# A nanobody against ErpA

The target was the bacterial putative iron-sulfur cluster insertion protein ErpA.

Target sequence: MNAPADEILAPVLLTDSATDKIRSILEEENNLDLKLRVFVSGGGCSGFQYGFTFEETAAADDTIVEKNGVELVIDPMSFQYLVGAEIDYKEDLEGAQFVIRNPNATTTCGCGSSFSL

Starting nanobody, numbered sequentially rather than by an antibody scheme: QLQLVESGGGLVQAGGSLRLSCTASGFTLQMGWFRQGPGKEREFVASINTMLGSIYYADSVKGRFTISRDNAKNTLYLQMNSLKSEDTAVYYCAASKSGPGPPSDEYDYWGKGTRVTVSS

Co-folded model of the target and the binder:
């Protein structure tokens, strides 16, 4: 039974589009056990940067978000900056890429991969 | 099997510009440019994360070189402006399908390189 609060309490949201694209990448790579790590590091034009990497294992203190067989992992430091964020995959006339919509960011660099608080 | 094919190298006068291209035959998580000058070790030039577009440059090229990628064509570009004789090198395209964390300089796939010669 899906309590209403479970979906509201998801710490970071993966859209169906993002989840489907991640799964297709894992299938193409023939490794459905890989986990997608999303993280925040210092640097970039706005002081912080987002990043993705694929990993085989999660750390004991990672936050794990699972949707339709895709695992997203987030370290505790990055989680502070990403709580409530949405990871989407957009395809339009300019191309296709992942987009992070982060309610915690006050500014986002023009490229979309950097932000400030 | 991922393949990387570079093009766009050549001879150019100092102060000039040149654009390198690299086409990948499949999925990449990270792509980058490296270069190896005469008698030198291969060094990092620039990289881009193919999922989010995060970009990194070596200090020696910041402000002069611009990395970009056309996701629809799986093609990586390096626009090189204000070229100097020190930029003379074989430029290699590199890619990774996985990595531990950011930024990573561990690349599993390499192109054959394209030669850039900057004359004074």

Every structure here was computed, and the effect of each sequence change was judged from the modelled interface rather than measured.

## CDR2 and CDR3

The first candidate carried S54T, at a binder serine that only grazed the target's loop residue S113. The replacement was predicted to be helpful, and this candidate became the incumbent, the best design so far. T54 rested against S113 and hydrogen-bonded to it. Threonine keeps the hydroxyl and adds a methyl group, which probably gave a closer fit.

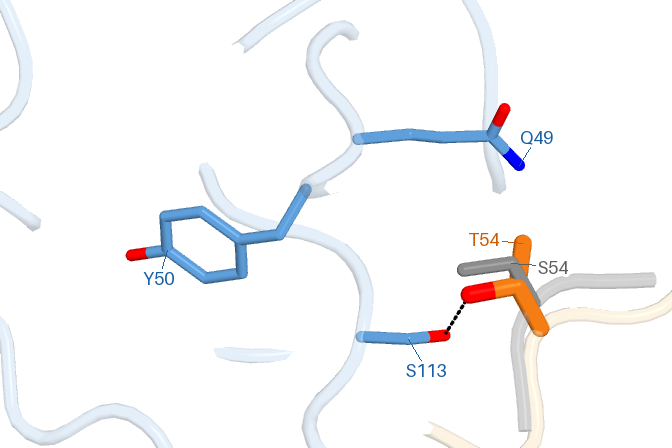
S54T beside target Q49, Y50 and S113, with the old side chain gray, the new one orange and the target's residues blue. The close-ups each come from a single predicted structure, whose polar contacts are dashed; a bond that most other predictions lack is treated as absent in the text.

Next came Q30F and P100V. Binder Q30 had no stable contact, while P100 brushed target F39. The pair was predicted to be harmless, and the incumbent stayed. V100 lay against target F39 and Q49, but the binder shifted: its L52 traded target G51 for S113, and hydrogen bonds to target Q49 and T53 disappeared. The gains and losses may have cancelled.

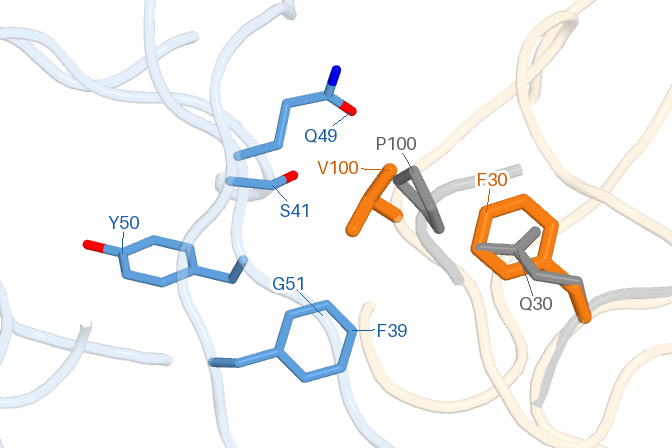
P100V and Q30F with target F39, S41, Q49, Y50 and G51, the old binder overlaid on the new pose.

I55T and S104E changed two binder residues that made no lasting contact with ErpA. Predicted affinity fell, and the pair was dropped. Neither new side chain engaged the target. Elsewhere, the backbone of binder F27 gained a hydrogen bond to target E29, while binder M51 and L52 left target F54 and G51, respectively. Any cause seemed indirect.

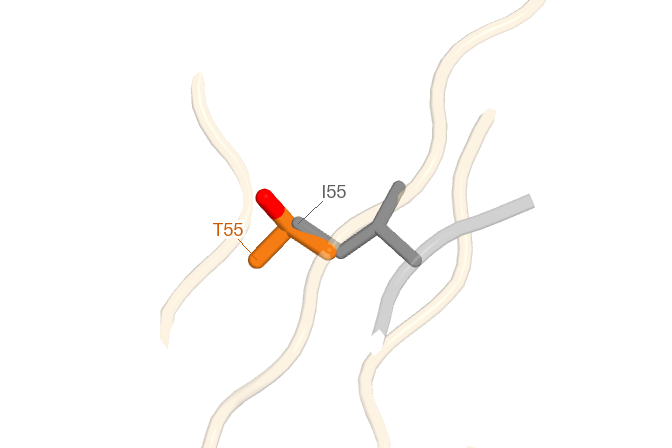
I55T, with no target residue near enough to draw.

K97Y replaced a binder lysine that leaned on the target's helical residue E29 and formed a salt bridge with it. The predicted loss was large, and lysine stayed. The candidate could not be placed on the target with confidence. Tyrosine lacks lysine's charge and flexibility, and either might have mattered.

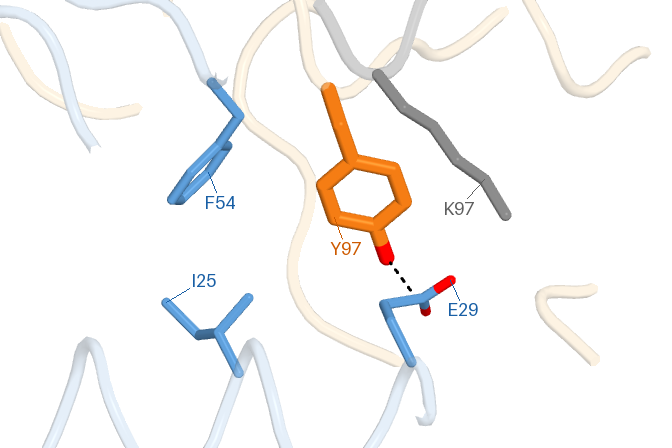
K97Y near target I25, E29 and F54.

## The target strand around F52 and nearby binder positions

L29I was combined with P100V. Binder L29 had rested on the target's strand residues F52 and T53, and P100 had lightly touched target F39. Predicted affinity rose, making this the incumbent. I29 kept those partners and added target F54, while V100 settled onto F39. The pose shifted, bringing binder L52 onto target S113 and bonding the backbone of binder F27 to target E29. Binder M51, L52 and G99 lost their respective contacts with target F54, G51 and T53. Isoleucine, which branches nearer the backbone, may have fitted the aromatic patch better, though this candidate did not separate the replacements.

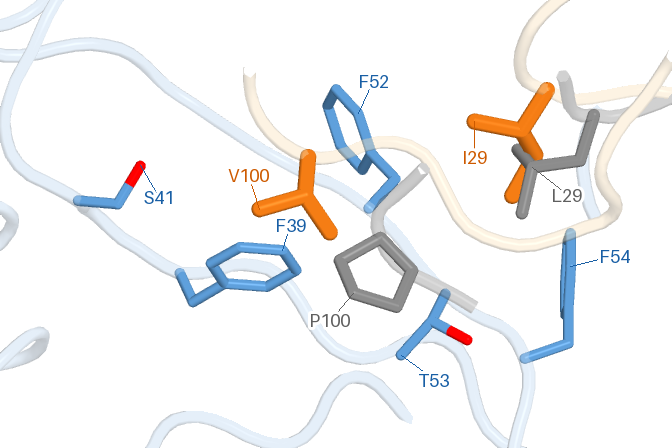
L29I and P100V with target F39, S41, F52, T53 and F54.

I55T was then tried alone, with binder I55 still lacking a steady partner. It was predicted to be harmless and was not adopted. T55 made no stable contact either, consistent with a position outside the interface.

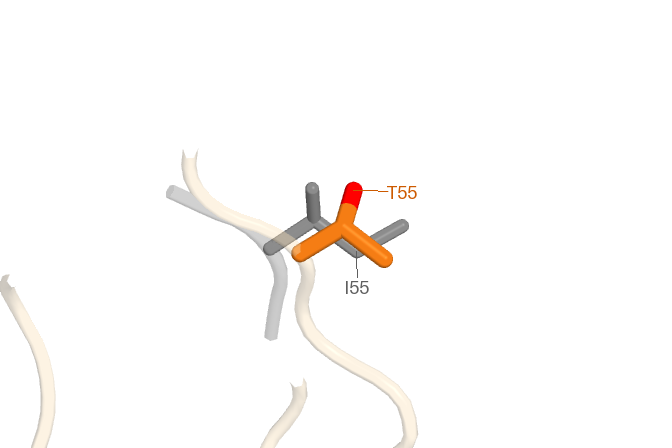
I55T, with no target residue within drawing range.

I29L restored leucine where the binder's isoleucine covered target F52, T53 and F54. This was predicted to be very harmful, so I29 remained. Leucine reached only F54, binder F27 lost its hold on target E29, and binder V100 left target F39. The two side chains are isomers, so shape rather than hydrophobicity was the likely difference.

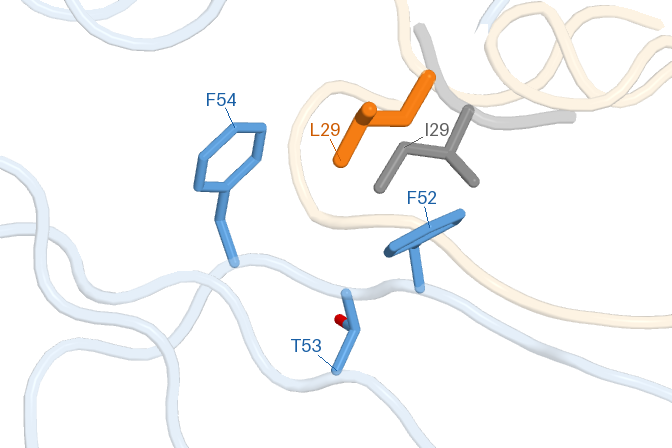
I29L against target F52, T53 and F54.

M51N and T54N were made together. Binder M51 had nestled among target L36, F52 and F98, with a main-chain hydrogen bond to F98. Binder T54 had touched target C111 and bonded to S113. A large predicted loss ruled the pair out, and no reliable pose emerged. Putting a short polar amide into the hydrophobic site of M51 was a plausible cause, but T54N could have contributed.

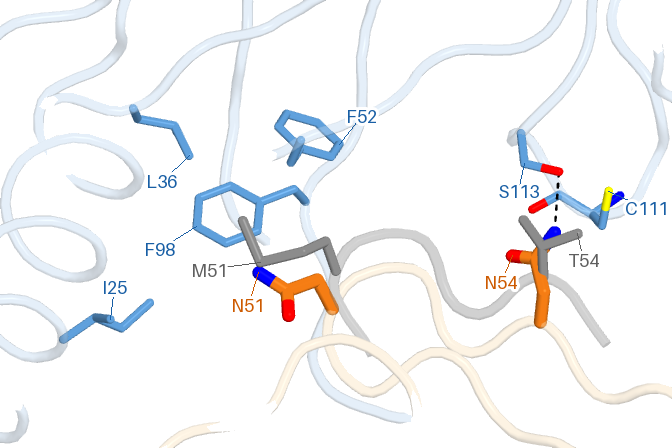
M51N and T54N with target I25, L36, F52, F98, C111 and S113.

Another candidate paired M51F, in that same hydrophobic site, with G99Y, at a binder glycine whose backbone bonded to that of target F52. It was predicted to be harmful and was discarded. F51 kept methionine's contacts and added target F54, and Y99 preserved the backbone bond, but binder I29 came off target T53. Either ring might have crowded the interface.

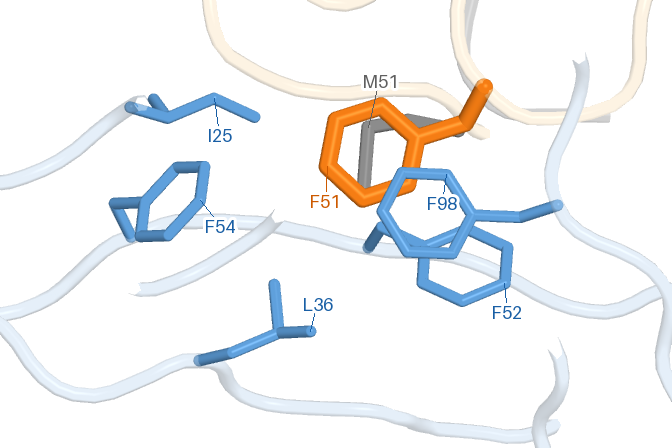
M51F among target I25, L36, F52, F54 and F98.

G99D and P103S altered the glycine bonded to target F52 and a binder proline with no regular contact. Predicted affinity fell, leaving the incumbent in place. D99 hydrogen-bonded to the backbone of F52, but the pairing between main chains was gone, and binder V100 left target F39. A charged carboxylate may have been a poor match for this largely nonpolar surface, although P103S was not tested separately.

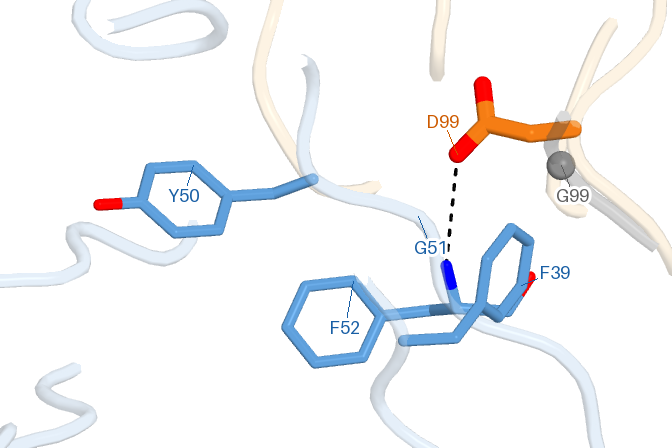
G99D near target F39, Y50, G51 and F52.

G99T and S104E changed the same glycine and a binder serine that had no steady partner. The result was a predicted gain and a new incumbent. T99 retained the main-chain pairing with target F52, made a further hydrogen bond to that backbone, and lay over target G51. Binder S98 gained a hydrogen bond to target T53, while binder V100 left target F39. Because G51 has no side chain, it may leave room for threonine to approach the strand. E104 made no stable contact, though a contribution from it could not be excluded.

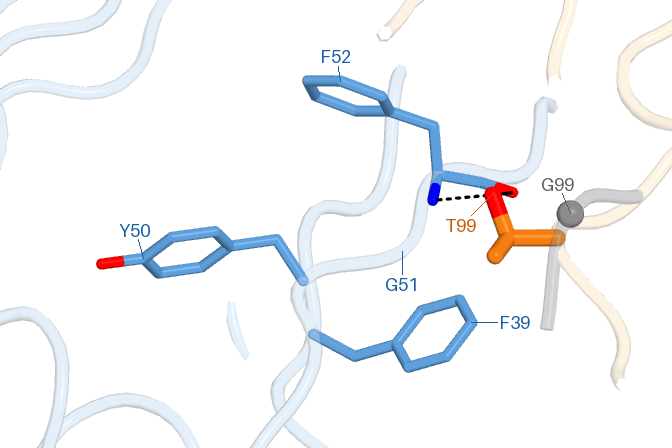
G99T beside target F39, Y50, G51 and F52.

T28S and T99N followed. Binder T28 had no lasting contact, whereas T99 engaged target G51 and F52. The pair was predicted to be harmful and was set aside. S28 remained unengaged, and N99 touched G51 and bonded to the backbones of target Y50 and F52, but the main-chain pairing vanished. Binder Y56 and S98 also lost their bonds to target Q49 and T53. These losses apparently outweighed new contacts from binder N74 to target E28 and from binder V100 to target F39.

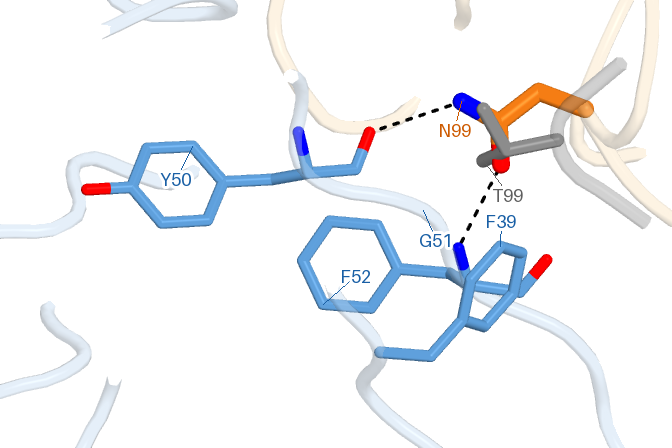
T99N with target F39, Y50, G51 and F52.

## The binder loops and the target's helix and sheet

N49D put a negative charge at a binder position without a stable target contact. Predicted affinity was essentially unchanged, and the incumbent stood. D49 found no partner either, which probably explained the tolerance.

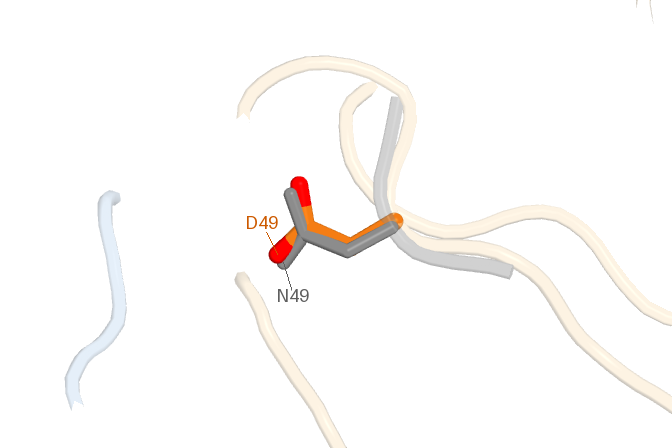
N49D, with no target residue close enough to show.

F27N and S98F removed one aromatic ring and introduced another. Binder F27 had lain against target I25, E29 and F54, where helix meets strand, and binder S98 had bonded to target T53. The candidate gave a predicted loss and was not kept. N27 only hydrogen-bonded to target E28. F98 contacted E29 and F54 and paired with the backbone of F54, while binder T99 and V100 made new bonds along that strand. However, binder I29 left target F52 and T53, and T99 left target G51. The new ring seemingly could not stand in for the old arrangement.

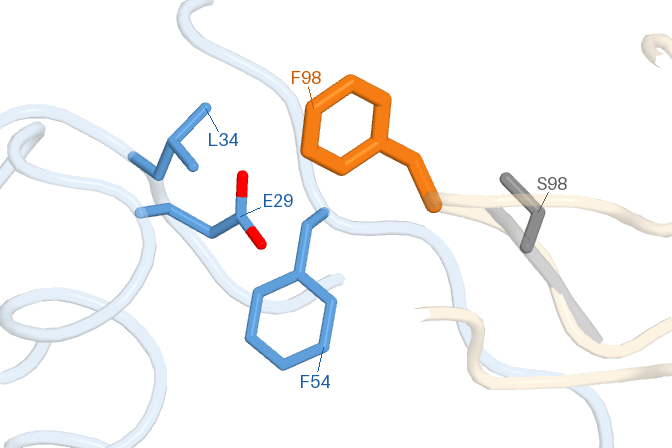
S98F near target E29, L34 and F54, the old binder overlaid on the new pose.

G53Q and Y56F replaced a binder glycine that skimmed target Q97 and a tyrosine that hydrogen-bonded to target Q49. Predicted affinity fell sharply, and neither was retained. With no trustworthy pose, the cause was uncertain. Phenylalanine lacks the bonding hydroxyl, and glutamine may have strained or crowded the loop.

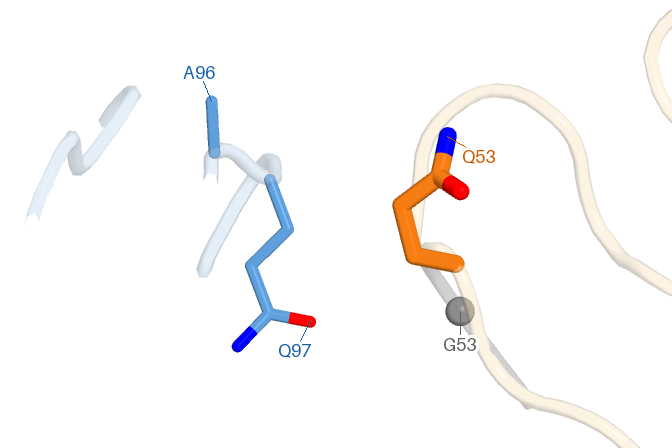
G53Q beside target A96 and Q97.

S98G removed the binder side chain that bonded to target T53. It was predicted to be strongly harmful, so serine stayed. G98 still bonded to T53 through its backbone, and binder N71 gained a bond to the backbone of target A96, but binder F27 lost its backbone bond to target E29. These modest changes hardly explained so large a loss. Glycine may have made the loop too flexible.

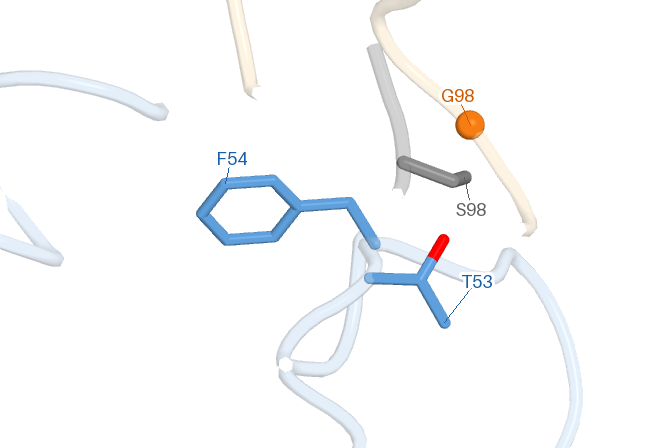
S98G with target T53 and F54, the old binder overlaid on the new pose.

T54S and S98A trimmed binder residues that hydrogen-bonded to target S113 and T53, respectively. Together they were predicted to be harmless, and the incumbent was retained. S54 kept its bond but no longer pressed against S113, while A98 rested on T53 without a hydrogen bond. Set beside the glycine result, this suggested that a small side chain at position 98 mattered more than its hydroxyl.

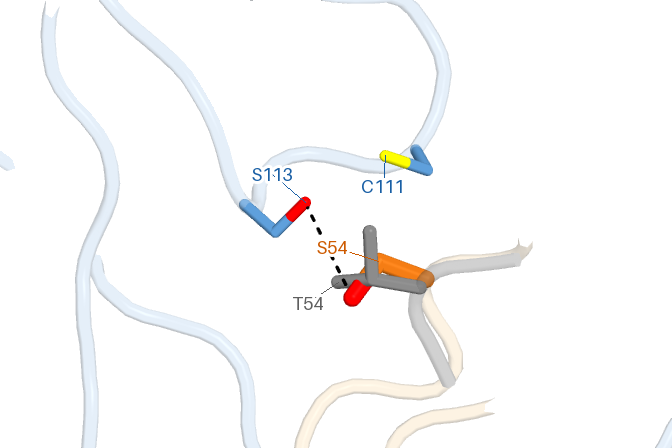
T54S near target C111 and S113.

Q30F and T99D changed the unengaged binder glutamine and the threonine that held target G51 and F52. The candidate was rejected with a large predicted loss. F30 found no steady partner, and D99 touched only target F39, giving up the bonds to F52. Binder I29 also left target F52 and T53, and binder M51 left target L36. Aspartate was the likelier cause, since Q30F had been tolerated in an earlier pair.

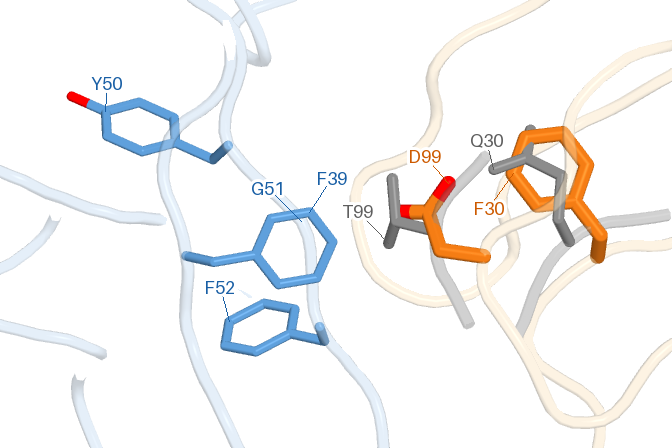
T99D and Q30F with target F39, Y50, G51 and F52.

## The whole interface

The best design overall was the incumbent established by G99T and S104E, which also carried L29I, S54T and P100V. Its interface was modelled with confidence, and its predicted gain over the start was large.

Final nanobody: QLQLVESGGGLVQAGGSLRLSCTASGFTIQMGWFRQGPGKEREFVASINTMLGTIYYADSVKGRFTISRDNAKNTLYLQMNSLKSEDTAVYYCAASKSTVGPPEDEYDYWGKGTRVTVSS

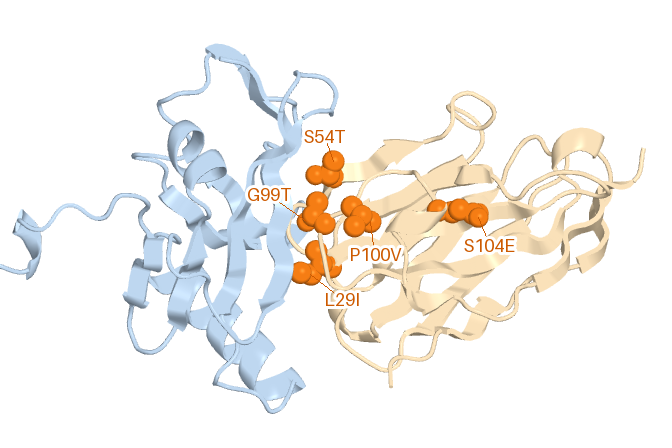
The final complex, with the target pale blue, the binder pale orange and the side chains that differ from the start as orange spheres.

The predictions favored a binder that covered ErpA's aromatic sheet with well-fitted hydrophobic side chains. Binder F27 spanned target I25, E29 and F54, and binder I29 lay along target F52 to F54. Binder M51 sat among target L36, F52 and F98, while binder L52 reached target Y50, F52, F98, I100 and S113. The preference for isoleucine over leucine at position 29 was especially clear.

Around that patch, they favored hydrogen bonds from binder T54 to target S113, from binder Y56 to target Q49, and from binder T99 to the backbone of target F52. Binder position 98 suited serine or alanine. Lysine was preferred to tyrosine at 97, although its final contact was a backbone bond to target T53 rather than the earlier salt bridge.

The predictions argued most directly against leucine at binder position 29, tyrosine at 97 and glycine at 98. With less certainty, because the replacements came in pairs, they also disfavored asparagine at 27 or 51, phenylalanine at 51 or 98, G53Q with Y56F, and aspartate, asparagine or tyrosine at 99.